# Side-chain requirements of a nanobody against a DUF2442 domain

The surface covered by the binder lay mainly across the β-strands of a bacterial DUF2442 domain-containing protein, where aliphatic side chains sat among polar and charged ones. The binder was a nanobody, and each mutant was made from, and compared with, the best design so far, termed the incumbent. All structures and changes in binding were computed, not measured.

Target sequence: MRTHKVLNITNTKLLDGYRIALSFDDGHQQIVDFTPFLSSSHHPCVRAYLDPSLFAQFDLRHGELVWGDFDLCFPIMDLYNNTLLHDGERLAVA

Starting nanobody: QVQLQESGGGLVQAGGSLRLSCAVSGSISSIASLDWYRQAPGKQRELVASLLLGGLTYYADSVKGRFTITRDNAKNTVYLQMNSLKPEDTAVYYCHAEVPRGRYSYDADDYWGQGTQVTVSS

Here is the predicted structure of the unmutated complex.
């Protein structure tokens, strides 16, 4: 019954570069810099988001940050903690 | 609706300081962030500083350590303290607010002030 711990993003704000400010429904706020993840990826579908206009086209769906039709998304705890990279490339694309 | 009115711009020598003010009125409780942008002639408008509702602040790399964004809730005013000003800080500075269209909404309305000119002479 402890499903009430579902963590959701309630607000997004594109800053500059590849940085996004995120607000979570528990009151936490985080600034996530996607530059290291995007620039270190070897997947062309991920590297396409180095285009600033494409990067800016993120969306919130069901409290999750997504690009495209789930072409690029991240585990919510990685966003919460700003821990997108682990020992090199970490692809979160569905 | 949100109304924003900037003041405090002017001419200042390099190395000097200015404090910009932005009076905020209207549906203030709906604001998710208050920001300062700037635009120099022939350049794109750029983010200078952001203050999120929860208190988180963000600064562009070009102004970090020199500029400070603060808010006075009693006066419904946001400030940009600009220290160690450089000629490249010359621009029209705009106050900006984002208002989400709903909880969990990715859409937001943007509100802009009219701008205040800051000119930094060498």

Residues were numbered sequentially along each chain, without an antibody numbering scheme, and every mutation was in the binder. In the starting model, CDR1 Ser33 and Asp35 and CDR3 Glu98 met target Lys13. CDR2 ran from target Gln29 toward Arg19, while CDR3 reached target Asn8, Thr10, Asp59 and Leu60.

## 1. S33R, P100I and Y104I

Predicted binding under S33R, P100I and Y104I was severely impaired. In the incumbent, CDR1 Ser33 lay against target Lys13, while in CDR3 Pro100 grazed target Asn11 and Tyr104 rested on Asn8 and Thr10. The mutant could not be placed reliably. A long, positive arginine beside a lysine was a plausible liability, although no mutation was tested separately.

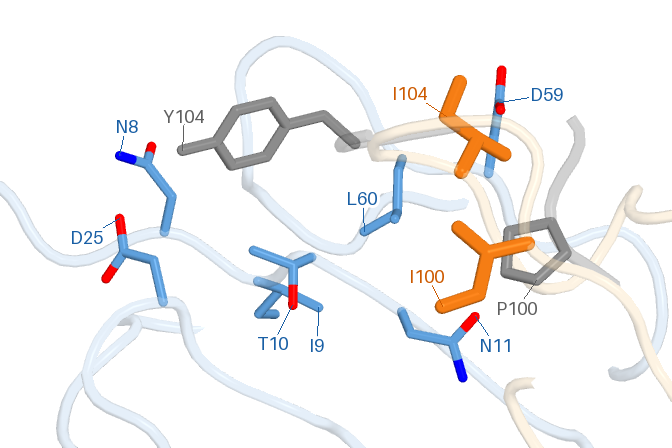
Y104I and P100I, laid onto the earlier pose near target Asn8, Thr10 and Asn11, with old side chains gray, new ones orange and target residues blue. Dashes in these pictures mark polar contacts in a single prediction; the text follows the consensus of the predictions, so the two can differ.

## 2. P100A and Y106H

When P100A and Y106H were applied in CDR3, modelled binding strengthened. Ala100 brushed target Asn11 much as proline had, and His106 kept no persistent contact where tyrosine had lain against target Asp59 and Leu60. The contacts therefore did not explain the gain. Both mutations were carried forward.

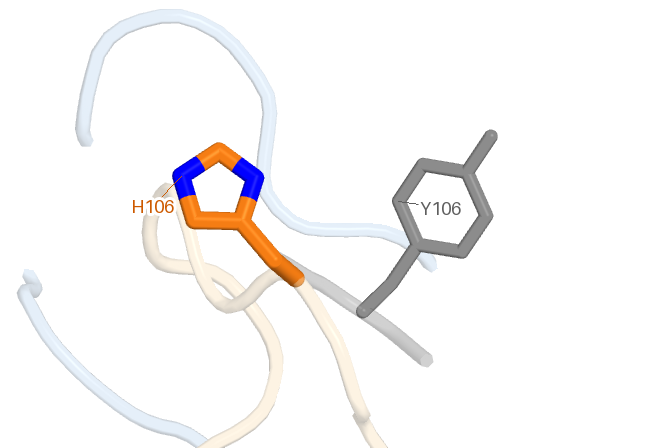
Y106H, with the earlier binder laid onto the mutant's pose and no target residue near enough to draw.

## 3. A108K

Against the incumbent, A108K was predicted to win on binding. The CDR3 alanine had made no lasting contact, whereas lysine hydrogen-bonded to target Asn11 and the backbone of Thr12. Its length and terminal amine probably brought these polar groups within reach.

The pose also shifted: binder Tyr104 gained contact with target Thr10, His106 met target Phe58 and bonded to its backbone, and Leu52 left target Gln29. Lys108 was retained.

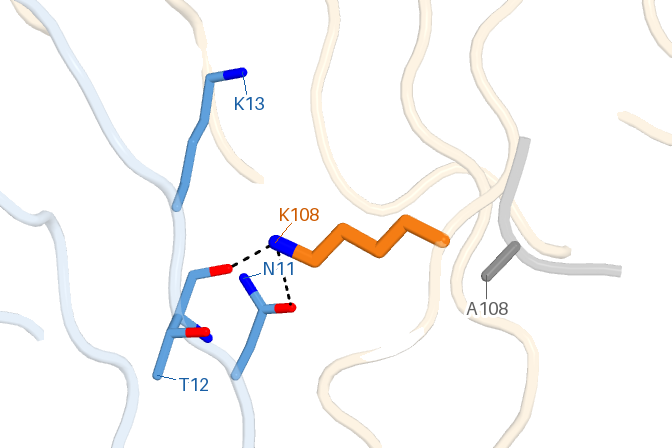
A108K beside target Asn11, Thr12 and Lys13.

## 4. A32L, Y58F and Y104F

With A32L, Y58F and Y104F, computed binding improved. CDR2 Phe58 kept the tyrosine's contacts with target Leu15, Asp16, Arg19 and Ile31 but gave up its hydrogen bonds to Asp16 and Arg19, suggesting that the hydroxyl was dispensable.

CDR1 Leu32, like alanine, only skimmed target Asn11. In CDR3, Phe104 withdrew from target Asn8 and Thr10, and His106 moved from target Phe58 to Leu60. Credit could not be apportioned, and all three mutations entered the incumbent.

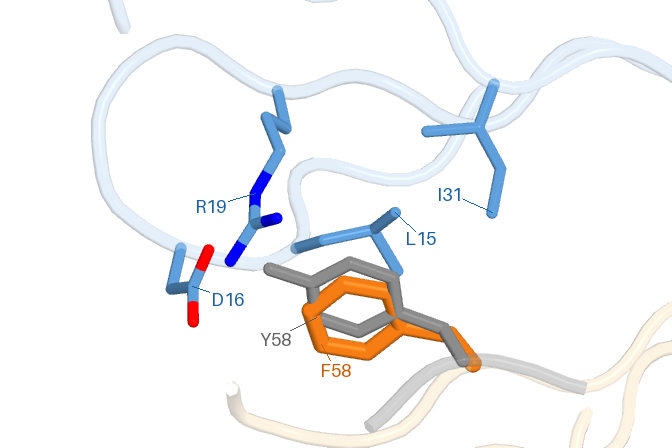
Y58F among target Leu15, Asp16, Arg19 and Ile31.

## 5. G55N and F58L

The G55N and F58L substitutions in CDR2 greatly reduced predicted affinity. Gly55 had made a backbone hydrogen bond to target Gln29, and Phe58 had covered the patch around target Leu15 and Ile31. No dependable pose emerged. Either constraining the glycine backbone or removing the ring could have been responsible.

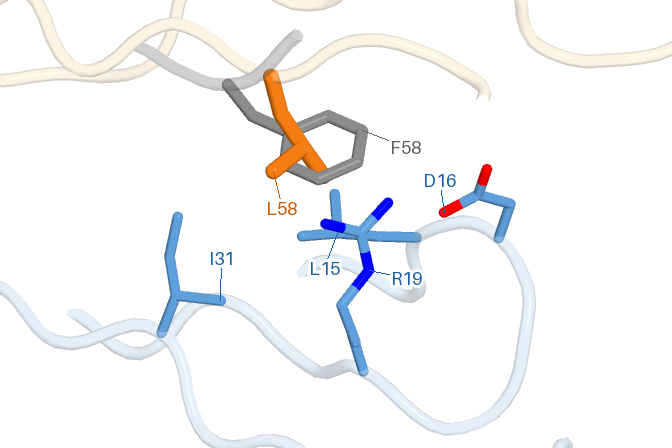
F58L with target Leu15, Asp16, Arg19 and Ile31.

## 6. L52N and G54Y

L52N and G54Y left the modelled hold on the target far looser. In CDR2, Asn52 traded leucine's packing against target Lys13 and Ala21 for a hydrogen bond to Gln29, and Tyr54 pressed on Gln29 where glycine had hardly reached it. Binder Leu53 and Leu56 lost their backbone bonds to Gln29, and Ser33 its bond to Lys13. The new side-chain contacts apparently failed to compensate.

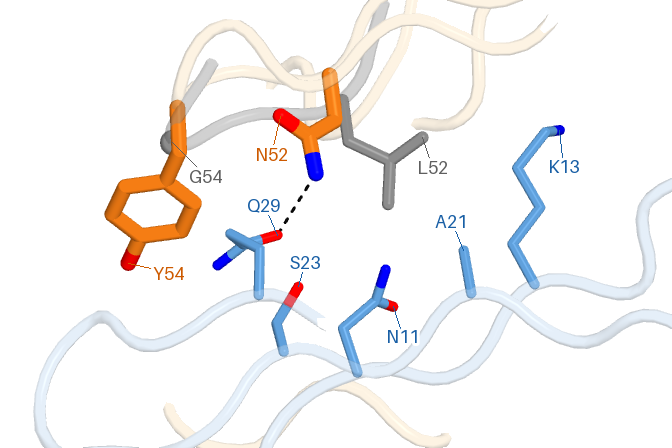
L52N and G54Y near target Lys13, Ala21 and Gln29.

## 7. S33G

Binding under S33G was predicted to be impaired. The CDR1 serine had both touched and hydrogen-bonded to target Lys13, and glycine did neither. The backbone bond from binder Leu53 to target Gln29 also disappeared. This single mutation suggested that the small hydroxyl side chain helped secure the lysine, and perhaps steadied CDR2 as well.

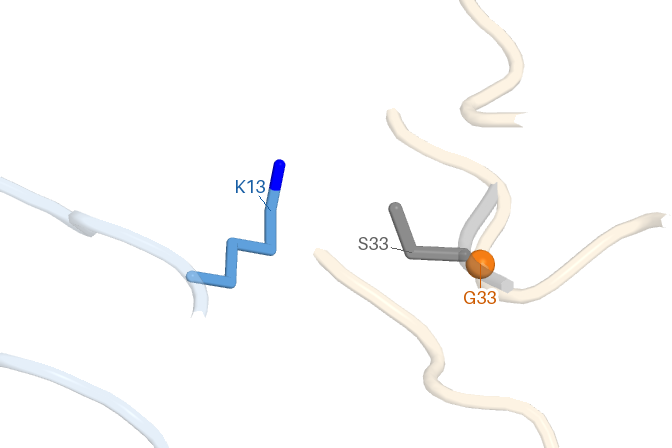
S33G next to target Lys13.

## 8. L32F and G54D

When L32F and G54D were introduced, computed binding weakened sharply. Both positions had been marginal to the interface, but CDR1 Phe32 now lay against target Asn11 and Lys13, and CDR2 Asp54 against Gln29. Binder Leu53 lost its backbone bond to Gln29, so the added bulk may have disturbed the seating of the loop.

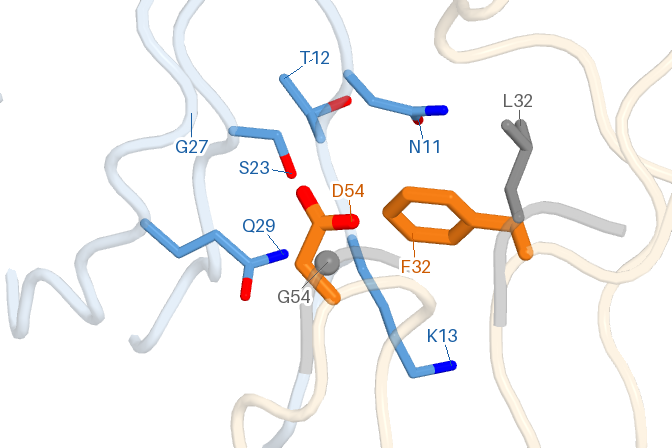
L32F and G54D near target Asn11, Lys13 and Gln29.

## 9. L56F and K108A

Against the incumbent, L56F with K108A was expected to lose heavily on binding. CDR2 Leu56 had nestled against target Gln29 and Ile31, with a backbone bond to Gln29, and CDR3 Lys108 had bonded to target Asn11 and Thr12. The mutant's placement was uncertain. Removing the lysine undid an earlier gain, so the phenylalanine could not be judged on its own.

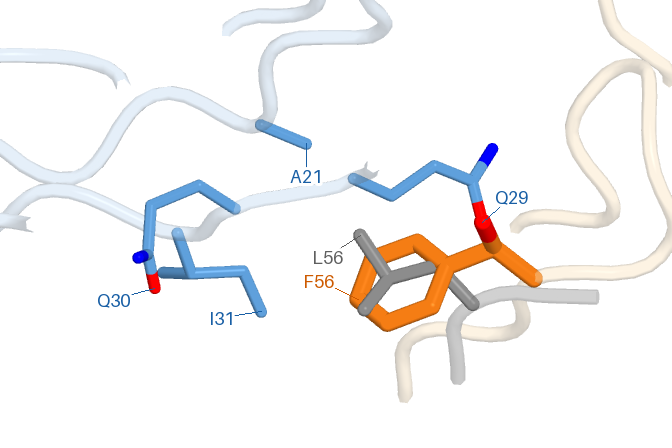
L56F beside target Ala21, Gln29, Gln30 and Ile31.

## 10. L32F and G54P

With L32F and G54P, predicted binding fell steeply. Phe32 again extended to target Asn11 and Lys13. Pro54 made as little contact with target Gln29 as glycine had, yet binder Leu56 lost its backbone bond to that residue. Proline's restricted backbone may have distorted CDR2, although a cost from Phe32 could not be excluded.

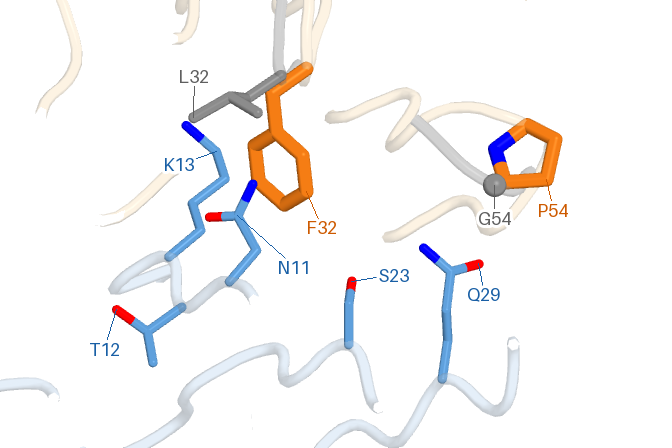
L32F and G54P with target Asn11, Lys13 and Gln29.

## 11. L52F, L53E and G54R

The CDR2 substitutions L52F, L53E and G54R reduced modelled affinity. Phe52 kept leucine's contacts with target Lys13 and Ala21 and added Leu15. Glu53 hydrogen-bonded to target Gln29 in place of the leucine's backbone bond, and Arg54 leaned on the same glutamine. Binder Ser33, however, lost Lys13 entirely, possibly crowded out by the larger ring at position 52.

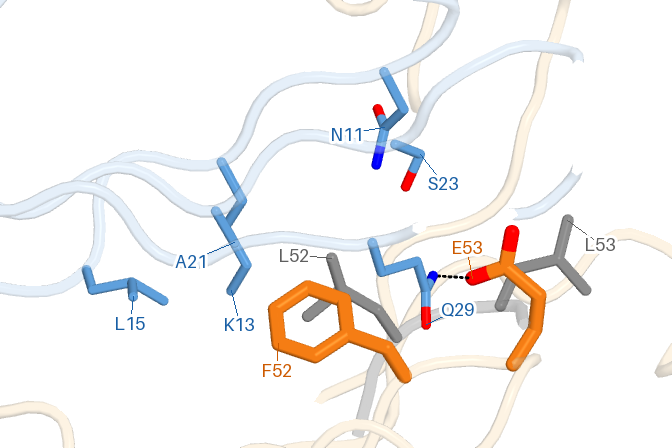
L52F and L53E near target Lys13, Leu15, Ala21 and Gln29.

## 12. F58Y, H106Y and K108A

F58Y, H106Y and K108A, all reversions to starting residues, left the predicted hold much looser. Tyr58 kept the ring contacts and recovered hydrogen bonds to target Asp16 and Arg19, while Tyr106 touched target Leu60 as histidine had. Ala108 forfeited the bonds to target Asn11 and Thr12, and binder Leu53 lost its backbone bond to Gln29. The result was consistent with an important role for Lys108, without isolating it.

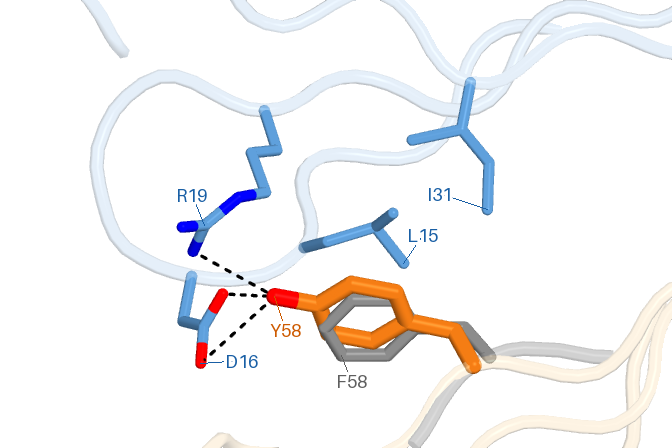
F58Y among target Leu15, Asp16, Arg19 and Ile31.

## 13. S50N and T57N

Computed binding under S50N and T57N in CDR2 was strongly impaired. Asn50 pressed against target Lys13 and Leu15, which serine had only brushed, while Asn57, like threonine, stayed at the fringe of target Ile31. Binder Ser33 lost all contact with Lys13, and Leu53 its backbone bond to Gln29. The larger residue at position 50 may have intruded on the arrangement around the lysine.

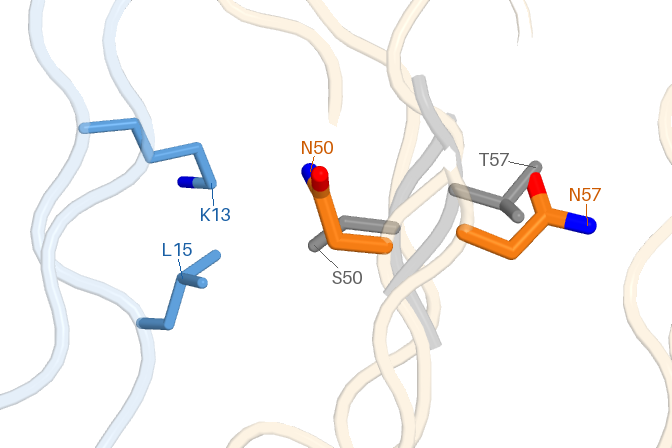
S50N and T57N, with target Lys13 and Leu15.

## 14. F58L

When F58L was applied alone, predicted binding weakened drastically. Phenylalanine had spanned target Leu15, Asp16, Arg19 and Ile31, and with leucine no trustworthy pose was found. This mutation could thus have accounted for the loss in mutant 5 without G55N. Since both tyrosine and phenylalanine had been accommodated, the patch appeared to require a broad aromatic face, beyond mere hydrophobicity.

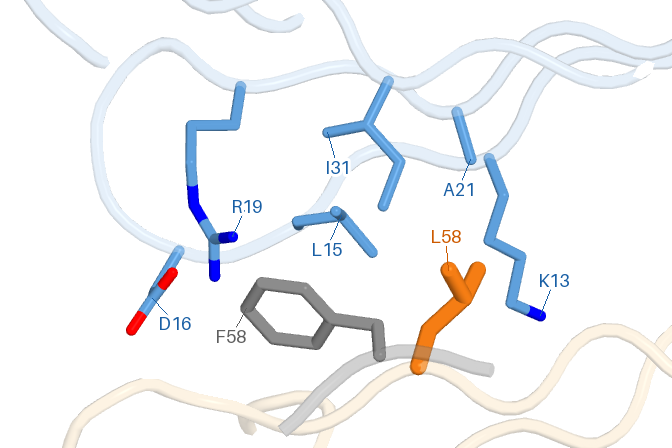
F58L with target Leu15, Asp16, Arg19, Ala21 and Ile31.

## 15. L32G and S50D

Against the incumbent, L32G with S50D was predicted to lose by a wide margin. Gly32 gave up a slight contact with target Asn11. Asp50 reached further than serine, meeting target Leu15 and forming a salt bridge with Lys13, but binder Ser33 lost its bond to that lysine and Leu53 its backbone bond to Gln29.

Binder Leu52 gained target Gln29, Leu56 gained Gln30, and His106 exchanged target Leu60 for Phe58. As with asparagine, enlarging position 50 seemed to displace existing interactions, even with a complementary charge.

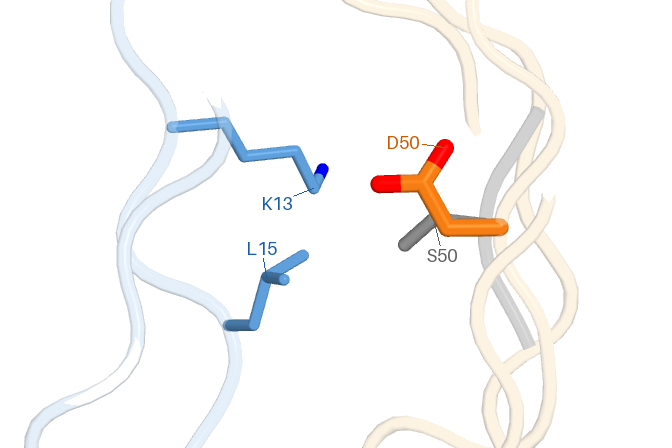
S50D beside target Lys13 and Leu15.

## 16. G54A, L56S and H106Y

With G54A, L56S and H106Y, modelled binding weakened greatly. Ser56 kept the backbone bond to target Gln29 and added a further hydrogen bond, but lost leucine's contact with Ile31. Ala54 and binder Leu52 now lay against Gln29, Leu53 lost its backbone bond there, and Tyr106 preserved the contact with target Leu60. Uncovering the hydrophobic Ile31 and altering the loop's glycine were both plausible costs.

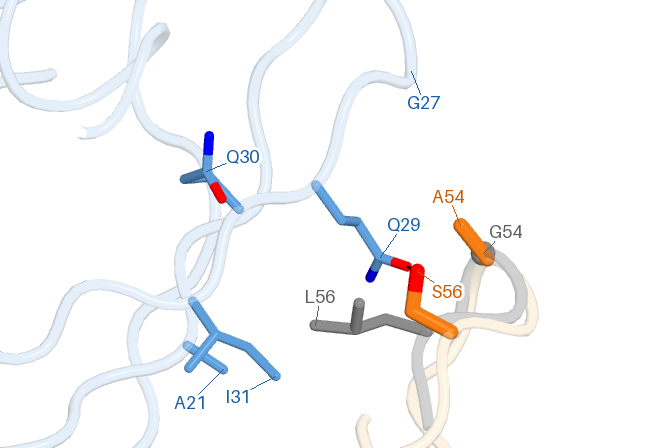
L56S and G54A near target Gln29, Gln30 and Ile31.

## 17. S33L and G54K

The S33L and G54K substitutions markedly reduced predicted affinity. Ser33 had bonded to target Lys13 and Gly54 had sat lightly beside Gln29, but the mutant yielded no credible pose. Leucine lacked the serine hydroxyl and, like arginine earlier, was probably too large for the site. The contribution of Lys54 remained unresolved.

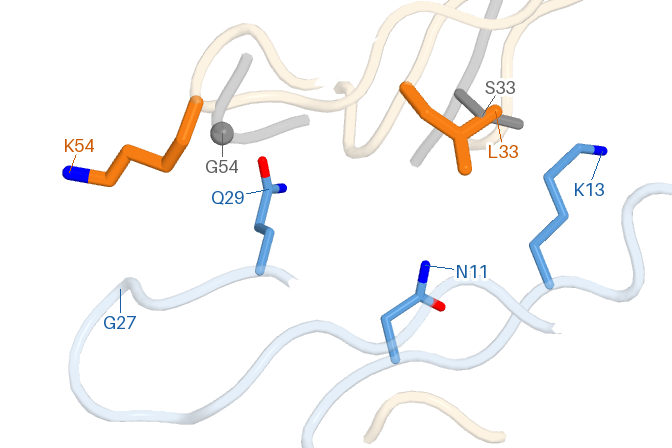
S33L and G54K near target Lys13 and Gln29.

## 18. L32F, L53A and L56M

L32F, L53A and L56M left the computed hold on the target looser. Phe32 made fuller contact with target Asn11 than leucine had, and Met56 spread across Gln29, Gln30 and Ile31, but neither Ala53 nor Met56 kept the backbone bond to Gln29. Binder Leu52 gained Gln29 and Phe104 gained target Asn8 and Thr10, while His106 lost Leu60. Wider packing apparently did not replace the backbone bonds.

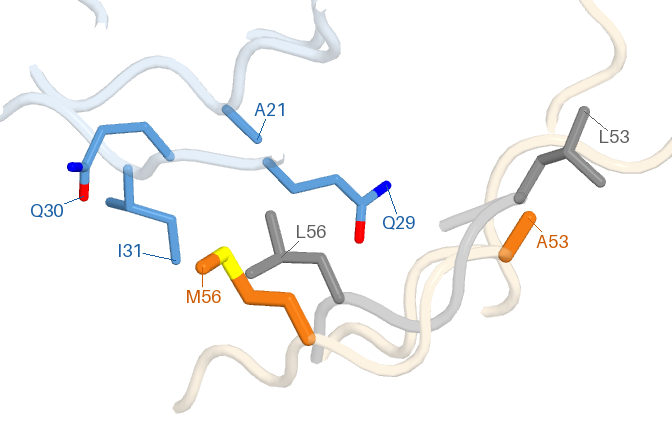
L56M and L53A near target Ala21, Gln29, Gln30 and Ile31.

## The resulting design and the preferences of the target

Mutant 4 was the best design overall, carrying A32L, Y58F, P100A, Y104F, Y106H and A108K. Its predicted binding was far better than that of the starting nanobody, and its interface was modelled with confidence.

Final nanobody: QVQLQESGGGLVQAGGSLRLSCAVSGSISSILSLDWYRQAPGKQRELVASLLLGGLTFYADSVKGRFTITRDNAKNTVYLQMNSLKPEDTAVYYCHAEVARGRFSHDKDDYWGQGTQVTVSS

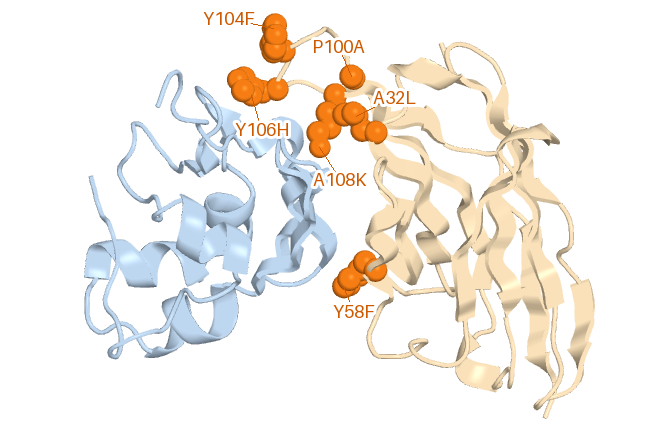
The final complex, with the target pale blue, the binder pale orange and side chains that differ from the start as orange spheres.

The predictions favored an aromatic ring at binder position 58 over target Leu15, Asp16, Arg19 and Ile31, flanked by framework Leu47 on Leu15 and Asp61 in a salt bridge with Arg19. At target Lys13 they favored the small, hydrogen-bonding Ser33, alongside salt bridges from Asp35 and Glu98. At position 108 they favored lysine, reaching target Asn11 and the Thr12 backbone. Single mutations supported the choices at 33, 58 and 108, whereas His106, resting on target Leu60, was less well established.

In CDR2, the favored design joined the backbones of Leu53, Gly55 and Leu56 to target Gln29, with Leu52 on Lys13 and Ala21 and Leu56 covering Ile31. Every mutant that replaced Gly54, enlarged Ser50 or placed phenylalanine at 32 was predicted to bind less well, although each carried other mutations. The predictions thus argued against losing the ring at 58, replacing Ser33, or adding side-chain contacts at the expense of the hydrogen bonds to target Lys13 and Gln29.